Scientist: A phenylalanine in a loop, with tyrosines nearby, marks this site on a phosphopentomutase from Lactobacillaceae. The binder is a helical miniprotein of 63 residues.

The target sequence: MKYLVLFRGINVGGHSRVPMQTLRDEFTSAGYEAVHTYINSGNLFITSDRPLEKVESQVTDILVSNFDFPIDFRVLSESEYKTDLEQAPEWWGQDKTLRHNALFKLNSYEAKWDEWLPTKLTEYDQVKITQNAIFWTSTFKINYSKSFYSKLLGTDFYKQTSARNFNTTTKLATLF

The starting binder: NEEEKLRNKLMEILYPALKRIYRRYRRRNGSSPSGEISDEEEDIIRYIAMILAEIIMAILRRR

Backbone model:
Amino acid sequence: MKYLVLFRGINVGGHSRVPMQTLRDEFTSAGYEAVHTYINSGNLFITSDRPLEKVESQVTDILVSNFDFPIDFRVLSESEYKTDLEQAPEWWGQDKTLRHNALFKLNSYEAKWDEWLPTKLTEYDQVKITQNAIFWTSTFKINYSKSFYSKLLGTDFYKQTSARNFNTTTKLATLF
Amino acid sequence: NEEEKLRNKLMEILYPALKRIYRRYRRRNGSSPSGEISDEEEDIIRYIAMILAEIIMAILRRR
């Protein structure tokens, strides 16, 4: 089964350094096949017959063994990732004057956020919530500060997600 | 309305400037010759630009 591991907050501003080569080497040594990464923001592809729960526990073990800071992540199978991407609304990615993101729900993500988020949105936000992701289109160049997206940094909600823009999100689907 | 126009103008100036400064920092202190900015880094840079815009607007106001 092919899996994507999405990491949050690694290699930002010279902090939380996670070399992609270290990740690739550690997962190869742990018996995973077809190990590869895409960009330093932490998109790790691995192949194994192990079930999701075992893969998640092994990701935790490898991270704890190699890094002295907490690293949040999400493991998605190829089918889970593509099923959520197929649910992306037709408006997502269309208007080039807007910002289009997918916020992937991390293991820490709380179910209450699904009900909370719609109560916070402004006319400057369009959102579709799926099982494993939140497709979000918001003002970018003009009226950025009017969107709820501009208020996310530092919130528990945002900390429990990992953002990828439209280009990254769609590229990842091609890399399994 | 007047504040909205100023905020948008400041963001138009500040965001590209901060992005450029950060890319230079990454090239000097990292192994990223292209200066590639991650999606999380873009969120952070735009947020910082917004904070600076608000500070500038607060300074320009008098009471």
């Amino acid at each position: 089964m092919k899996y994507l591991v999405l990491f949050r907050g690694i290699n930002v501003g010279g902090h939380s350094r996670v070399p992609m080569q270290t990740l690739r080497d550690e997962f190869t040594s742990a018996g995973y096949e077809a190990v590869h990464t895409y960009i330093n923001s932490g998109n790790l592809f691995i192949t194994s017959d192990r079930p999701l729960e075992k893969v998640e526990s092994q990701v935790t073990d490898i991270l704890v063994s190699n890094f002295d800071f907490p690293i949040d992540f999400r493991v998605l199978s190829e089918s889970e990732y593509k099923t959520d991407l197929e649910q992306a609304p037709e408006w997502w990615g269309q208007d080039k004057t807007l910002r289009h993101n997918a916020l992937f729900k991390l293991n820490s993500y709380e179910a209450k956020w699904d009900e909370w988020l719609p109560t916070k949105l402004t006319e400057y936000d369009q959102v579709k919530i799926t099982q494993n992701a939140i497709f979000w289109t918001s003002t970018f160049k003009i009226n950025y500060s009017k969107s709820f997206y501009s208020k996310l940094l530092g919130t528990d909600f945002y900390k429990q997600t990992s953002a990828r823009n439209f280009n990254t999100t769609t590229k990842l689907a091609t890399l399994f | 309305n007047e504040e909205e126009k100023l905020r948008n103008k400041l963001m138009e100036i500040l965001y590209p400037a901060l992005k450029r400064i950060y890319r230079r920092y990454r090239r000097r202190n990292g192994s990223s010759p292209s200066g590639e900015i991650s999606d999380e880094e873009e969120d952070i840079i735009r947020y910082i630009a917004m904070i600076l815009a608000e500070i500038i607007m607060a300074i320009l106001r008098r009471r």

Colleague: None of these binders has been made or assayed, so every structure and binding effect is a prediction. Each step changes binder residues in the template, the best design so far.

Scientist: The first step changes Glu40 to Ser, Asp43 to Glu and Met50 to Arg. What happens?

Colleague: Predicted affinity is far lower, with no reliable placement of the binder. In the template, these second-helix residues all meet the target: Glu40 at Arg8 and Gly9, Asp43 at Tyr149 and Tyr158, and Met50 at Tyr144 and Ser145. Any of the changes could be responsible.

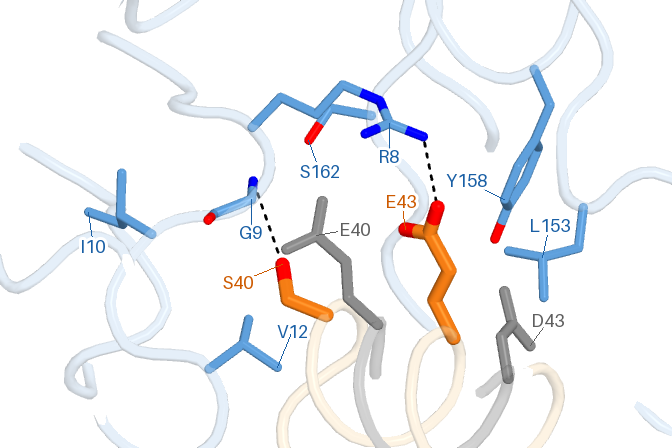
Binder Asp43 to Glu and Glu40 to Ser, with old side chains gray, new ones orange, and target residues including Arg8, Gly9 and Tyr158 blue. Throughout, dashed lines are the polar contacts of just the one model drawn; only those that persist from model to model count as bonds in the text.

Scientist: What about Tyr15 to Met with Asp43 to Trp?

Colleague: That is predicted to bind far worse, and the complex becomes uncertain. Tyr15 rests against the target's Phe140, while Asp43 hydrogen-bonds to the target's tyrosines. Tryptophan may be too bulky there, though its effect isn't isolated.

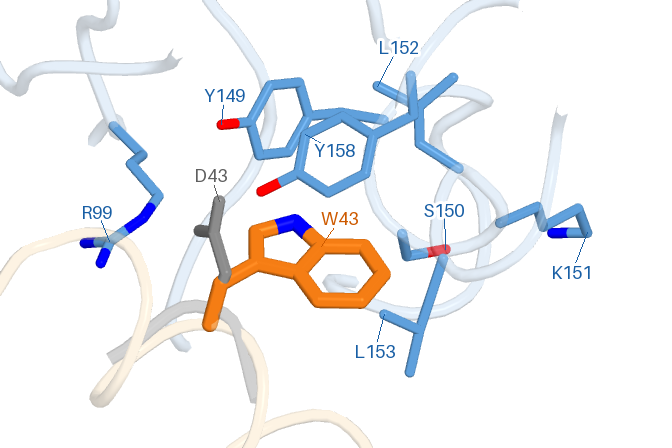
Binder Asp43 to Trp near target Tyr149, Leu153 and Tyr158.

Scientist: Tyr15 to Phe, Pro16 to Asn and Tyr22 to Leu?

Colleague: Together they are predicted to be harmless. Phe15 loses touch with the target's Phe140, and position 16 has no lasting contact either way. Leu22 gives up tyrosine's hydrogen bond to the target's Gly13 backbone, suggesting that bond is dispensable. The template stays.

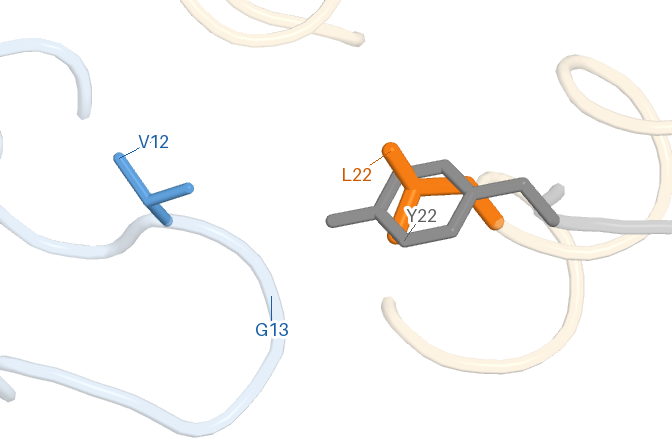
Binder Tyr22 to Leu beside target Val12 and Gly13.

Scientist: And Arg26 to Lys, Ile44 to Val and Tyr47 to Ala?

Colleague: Predicted affinity is about the same, so none is kept. Lys26 gains a hydrogen bond to the target's Asn11 backbone. Ala47 only grazes the target's Leu153, where the tyrosine sat, but Val44 now leans on that leucine, perhaps compensating.

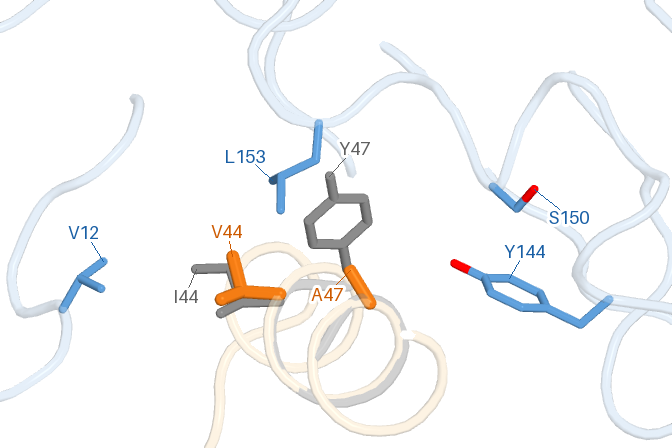
Binder Tyr47 to Ala and Ile44 to Val near target Val12, Tyr144 and Leu153.

Scientist: Suppose Arg26 goes to Thr and Tyr47 to Val.

Colleague: The pair is predicted to bind about as well, and the template stands. Position 26 remains marginal, and Val47 keeps the contact with the target's Leu153. Position 47 apparently doesn't need a ring.

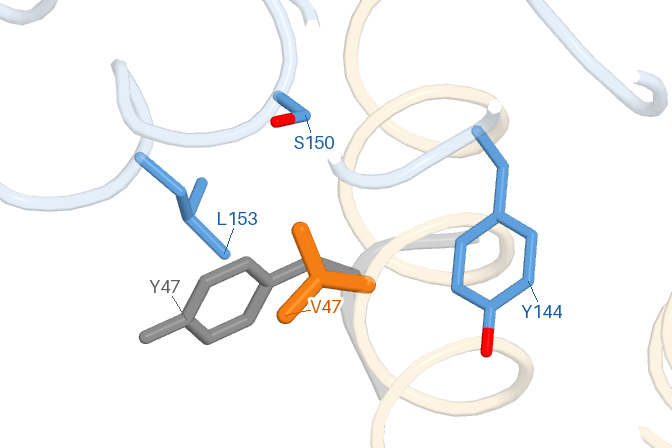
Binder Tyr47 to Val near target Tyr144, Ser150 and Leu153.

Scientist: How do Asp43 to Glu and Met50 to Arg fare with Glu40 left alone?

Colleague: They are predicted to be very harmful, leaving no credible complex. The first step's failure therefore doesn't require Ser40. Glutamate may overreach the target's tyrosines, or arginine's charge may sit badly where methionine lies against the target's Tyr144.

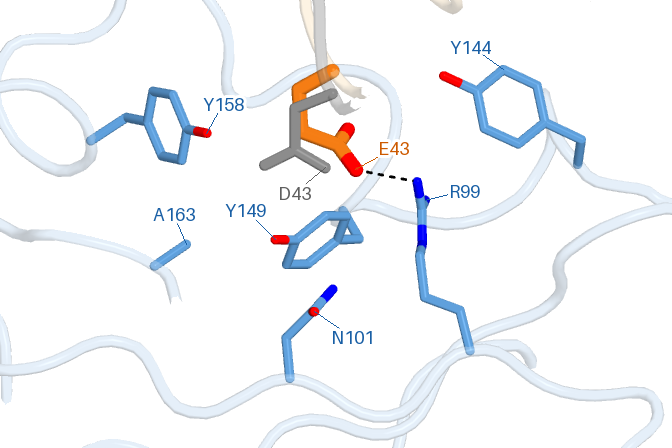
Binder Asp43 to Glu near target Arg99, Tyr149 and Tyr158.

Scientist: Arg7 to Lys with Tyr22 to Leu?

Colleague: Predicted affinity is essentially unchanged, and neither carries forward. Lys7, in the first helix, hydrogen-bonds to the target's Ser145, which arginine only brushes. Leu22 again gives up the bond to the target's Gly13 without evident cost.

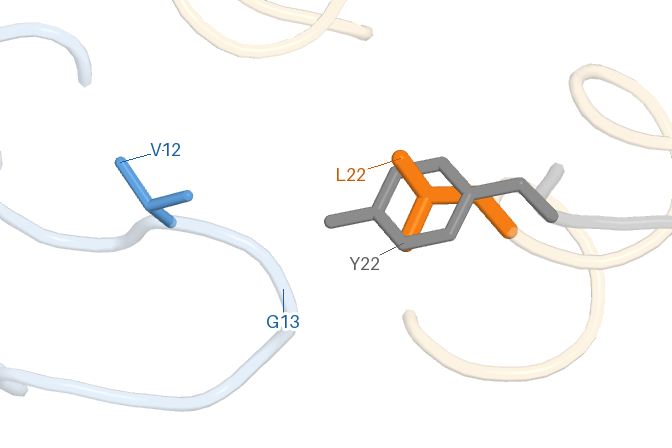
Binder Tyr22 to Leu next to target Val12 and Gly13.

Scientist: What do Asp39 to Asn and Glu40 to Arg do?

Colleague: The design is predicted to bind much worse, with its position unresolved. Asp39 normally lies against the target's Arg164 and hydrogen-bonds to Asn165 and Thr168, while Glu40 meets the target's Arg8. Removing acids and adding a positive charge near those arginines plausibly causes repulsion.

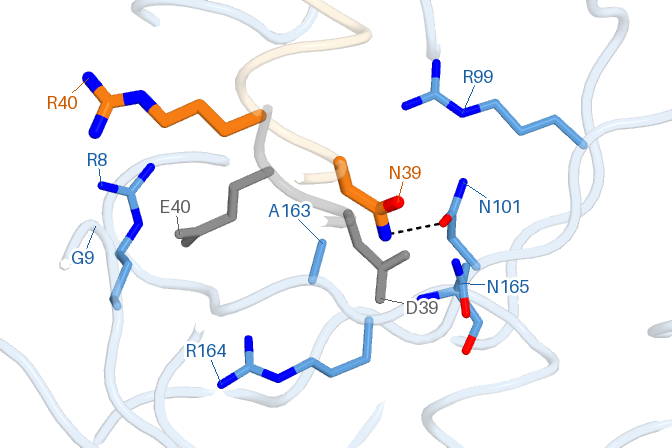
Binder Asp39 to Asn and Glu40 to Arg near target Arg8, Arg164 and Asn165.

Scientist: Now Glu4 to Asp and Arg7 to Glu.

Colleague: Predicted affinity is higher, and this becomes the template. Asp4 keeps the salt bridge to the target's Lys146, and Glu7 hydrogen-bonds to the target's Ser145. Lys7 makes that bond too without a gain, so a negative charge near Lys146 may matter more, although the shorter Asp4 could also contribute.

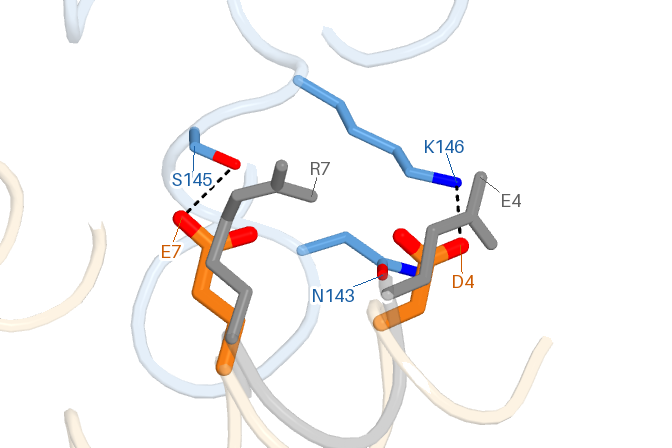
Binder Glu4 to Asp and Arg7 to Glu beside target Asn143, Ser145 and Lys146.

Scientist: From there, Asp4 to Ser and Asp43 to Ala?

Colleague: That is predicted to be very harmful, and no dependable binding mode emerges. In this template, Asp4 pairs with the target's Lys146 and Asp43 with its Arg99. The small replacements can form neither salt bridge, and alanine probably leaves a gap beside the target's tyrosines.

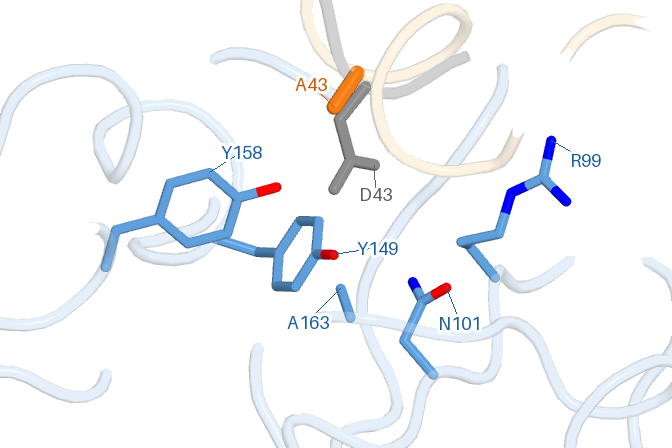
Binder Asp43 to Ala near target Arg99, Tyr149 and Tyr158.

Scientist: Glu41 to Tyr with Asp43 to Asn?

Colleague: Predicted affinity is much lower, again without a trustworthy complex. Asparagine keeps aspartate's size but cannot form its salt bridge with the target's Arg99. Tyrosine might also crowd the target's Val12, where Glu41 rests.

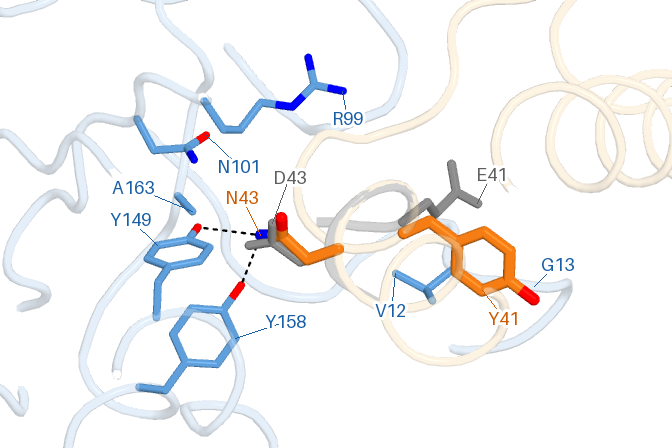
Binder Asp43 to Asn and Glu41 to Tyr near target Val12, Arg99 and Tyr149.

Scientist: Take Glu7 to Arg, Tyr22 to Glu and Asp39 to Lys.

Colleague: This is predicted to bind far worse, and cannot be placed with confidence. The starting binder accommodates Arg7, and the binder tolerates losing Tyr22 to leucine. Suspicion therefore falls on Lys39, a positive charge replacing an acid beside the target's Arg164, though Glu22 isn't cleared.

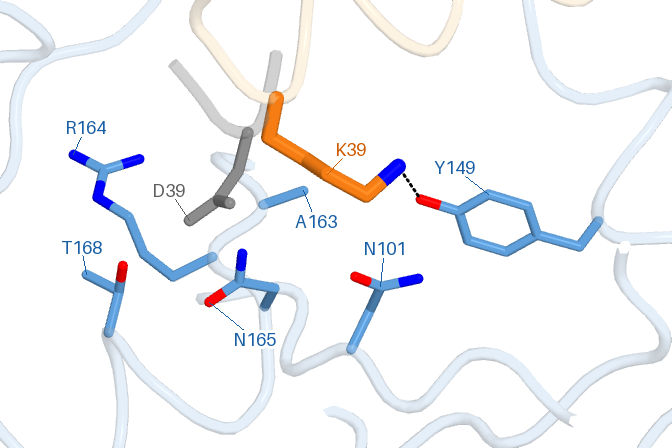
Binder Asp39 to Lys near target Arg164, Asn165 and Thr168.

Scientist: What about Tyr15 to Phe, Asp43 to Phe and Arg46 to Leu?

Colleague: The combination is predicted to bind better and becomes the template. Phe43 trades aspartate's polar bonds for nonpolar contact with the target's Tyr149, Leu153 and Tyr158. Leu46 loses arginine's hydrogen bond to the target's Phe140 backbone but still nestles against Phe140 and Tyr144. Phe15 meets the target's Phe140 and Lys141, whereas Tyr15 has drifted out of contact in the preceding template.

Elsewhere, binder Met11 and Glu12 gain contacts along the target's Lys141 to Tyr144 stretch, while binder Glu40 leaves Arg8. The likely benefit is a more continuous hydrophobic face, with the credit shared. Position 43 can evidently do without charge, at least when a suitable ring is accompanied by these changes.

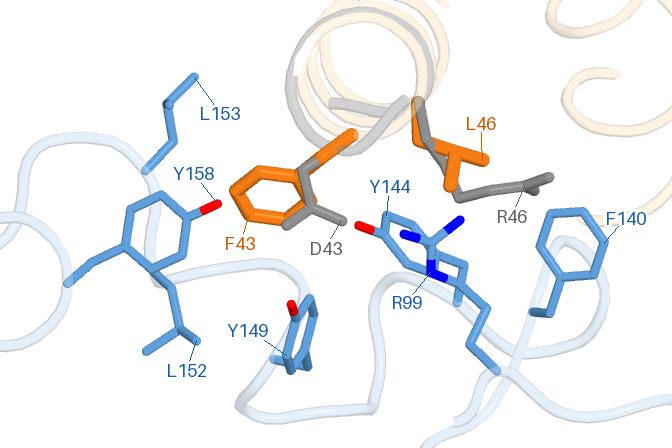
Binder Asp43 to Phe and Arg46 to Leu among target Phe140, Tyr144, Tyr149, Leu153 and Tyr158.

Scientist: Then Glu42 to Asp, Glu54 to Gln and Ile55 to Arg?

Colleague: They are predicted to be helpful, and all enter the template. Asp42 retains the salt bridge to the target's Arg99, position 54 still skims the target's Ser145, and position 55 stays clear. These contacts don't explain the gain.

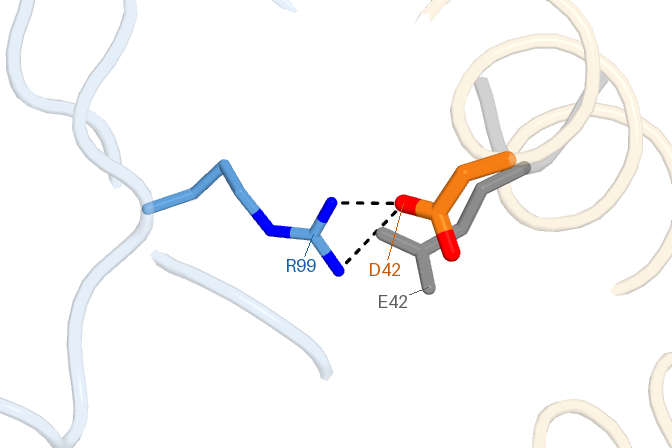
Binder Glu42 to Asp beside target Arg99.

Scientist: Tyr22 to His and Met50 to Ile?

Colleague: Predicted affinity is far lower. His22 loses the target's Gly13. Ile50 keeps the target's Ser145 but loses Tyr144 and Ser150, and binder Glu12 comes away from Lys141 and Ile142. Since Leu22 is tolerated earlier, the likelier cause is that branched isoleucine lacks methionine's flexible reach.

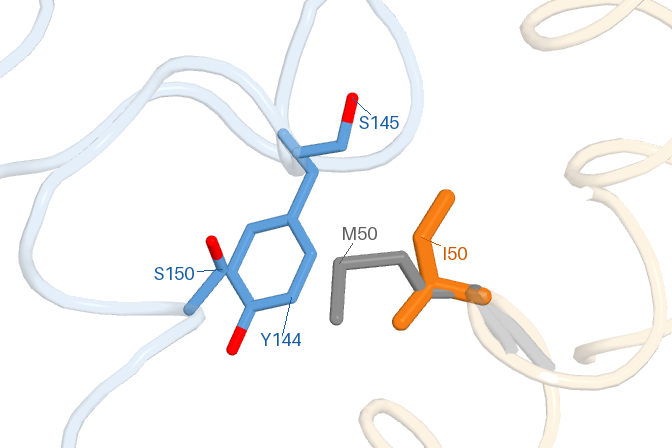
Binder Met50 to Ile near target Tyr144, Ser145 and Ser150.

Scientist: And Asp4 to Glu, Glu7 to Ala and Phe15 to Leu?

Colleague: These are predicted to be very harmful. Glu4 loses the salt bridge with the target's Lys146, Ala7 cannot hydrogen-bond to Ser145, and Leu15 scarcely reaches Phe140. Binder Met11 and Glu12 also lose contacts, so the first helix seems to loosen along its length.

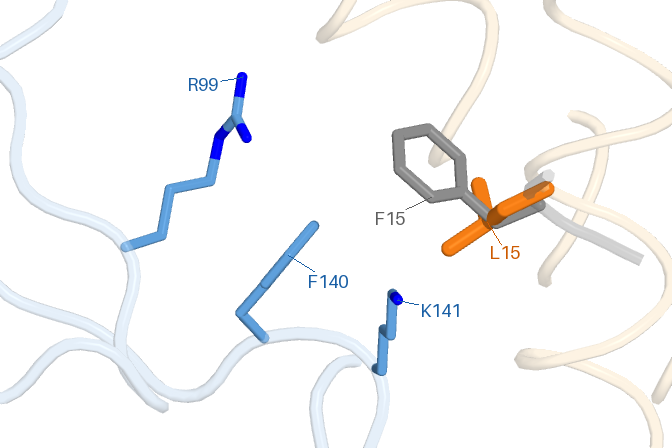
Binder Phe15 to Leu near target Phe140 and Lys141.

Scientist: How about Glu7 to Asp, Glu36 to Asp and Ile44 to Asn?

Colleague: That design is predicted to bind worse. Asp7 still bonds to the target's Ser145, while Asp36, in the binder's loop, loses a faint contact with the target's Ile39. Asn44 puts a polar group near the target's nonpolar Val12 and Leu153, and binder Glu40 shifts from Tyr158 to Gly9. Either could contribute.

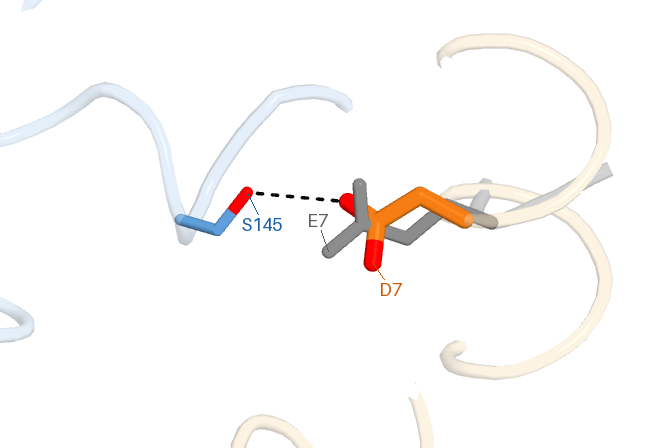
Binder Glu7 to Asp beside target Ser145.

Scientist: Met11 to Glu, Asp42 to Glu and Met50 to Arg?

Colleague: Predicted affinity is much lower, with no convincing docked arrangement. Glu42 works in earlier templates, which points toward the methionines. Both touch the target's Tyr144, and charged replacements probably suit that ring poorly.

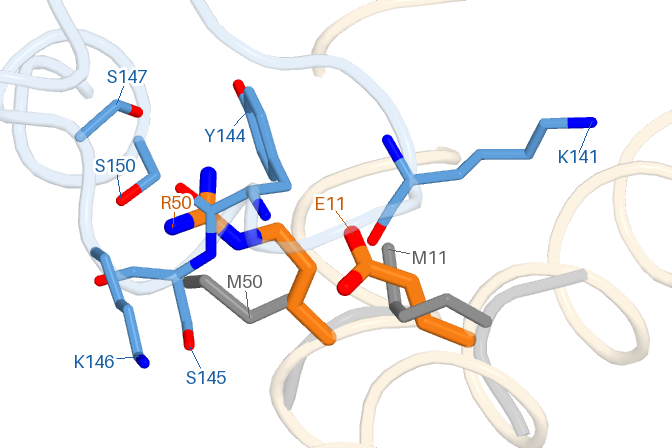
Binder Met50 to Arg and Met11 to Glu, laid onto the earlier design's pose near target Lys141, Tyr144 and Ser145.

Scientist: What follows from Glu7 to Phe, Phe15 to Trp and Arg26 to Lys?

Colleague: The set is predicted to be harmful. Phe7 touches the target's Ser145 without the hydrogen bond or negative charge, and Lys26 makes no lasting contact. Trp15 still meets the target's Phe140 and Lys141, but binder Met11 loses Tyr144 and binder Glu12 loses Ile142, perhaps because the larger ring nudges the helix.

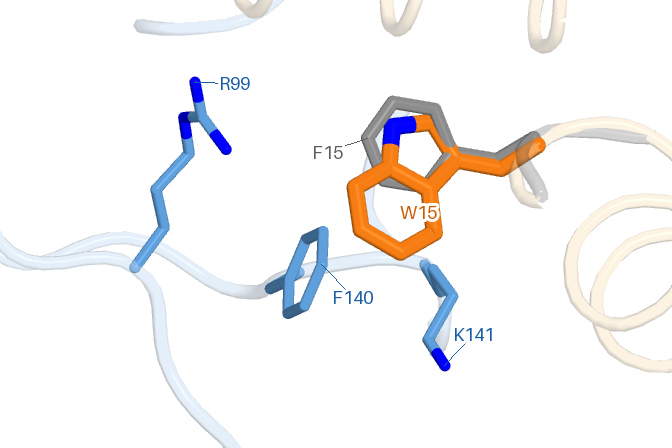
Binder Phe15 to Trp near target Phe140 and Lys141.

Scientist: Which design comes out best overall?

Colleague: The template carrying Asp4, Glu7, Phe15, Asp42, Phe43, Leu46, Gln54 and Arg55. It is predicted to bind far better than the start, with a confidently modelled interface.

Its sequence: NEEDKLENKLMEILFPALKRIYRRYRRRNGSSPSGEISDEEDFIILYIAMILAQRIMAILRRR

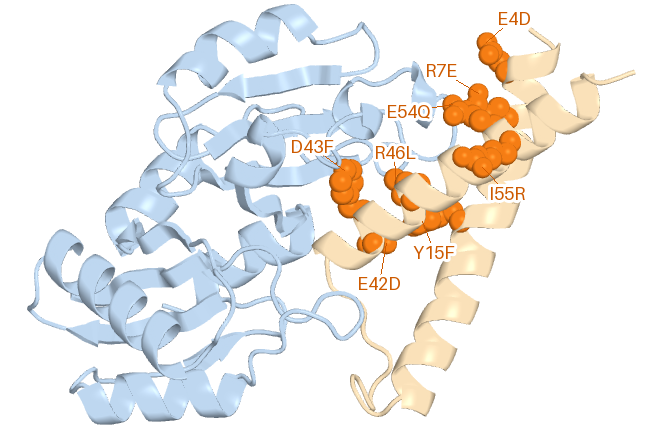
The final complex, with the target pale blue, the binder pale orange and side chains that differ from the start as orange spheres.

Scientist: So what does this target want from a binder?

Colleague: The predictions favor a hydrophobic center bordered by acids. Binder Phe43 meets the target's Tyr149, Leu153 and Tyr158, while binder Met11, Phe15, Leu46 and Met50 cover the stretch from Phe140 to Tyr144. Around them, binder Asp4 pairs with Lys146, Glu12 with Lys141 and Asp42 with Arg99. Binder Glu7 bonds to Ser145, and Asp39 to Asn165 and Thr168. Binder positions 22, 26 and 47 look more forgiving.

The predictions disfavor designs that replace either methionine with a charged residue, put isoleucine at 50, remove the acid at 39, or swap Phe15 for leucine or tryptophan. At 43, the starting aspartate works and phenylalanine features in the best design, while glutamate, asparagine, alanine and tryptophan appear only in poor ones. Because the changes come in groups, each single-residue preference remains an inference.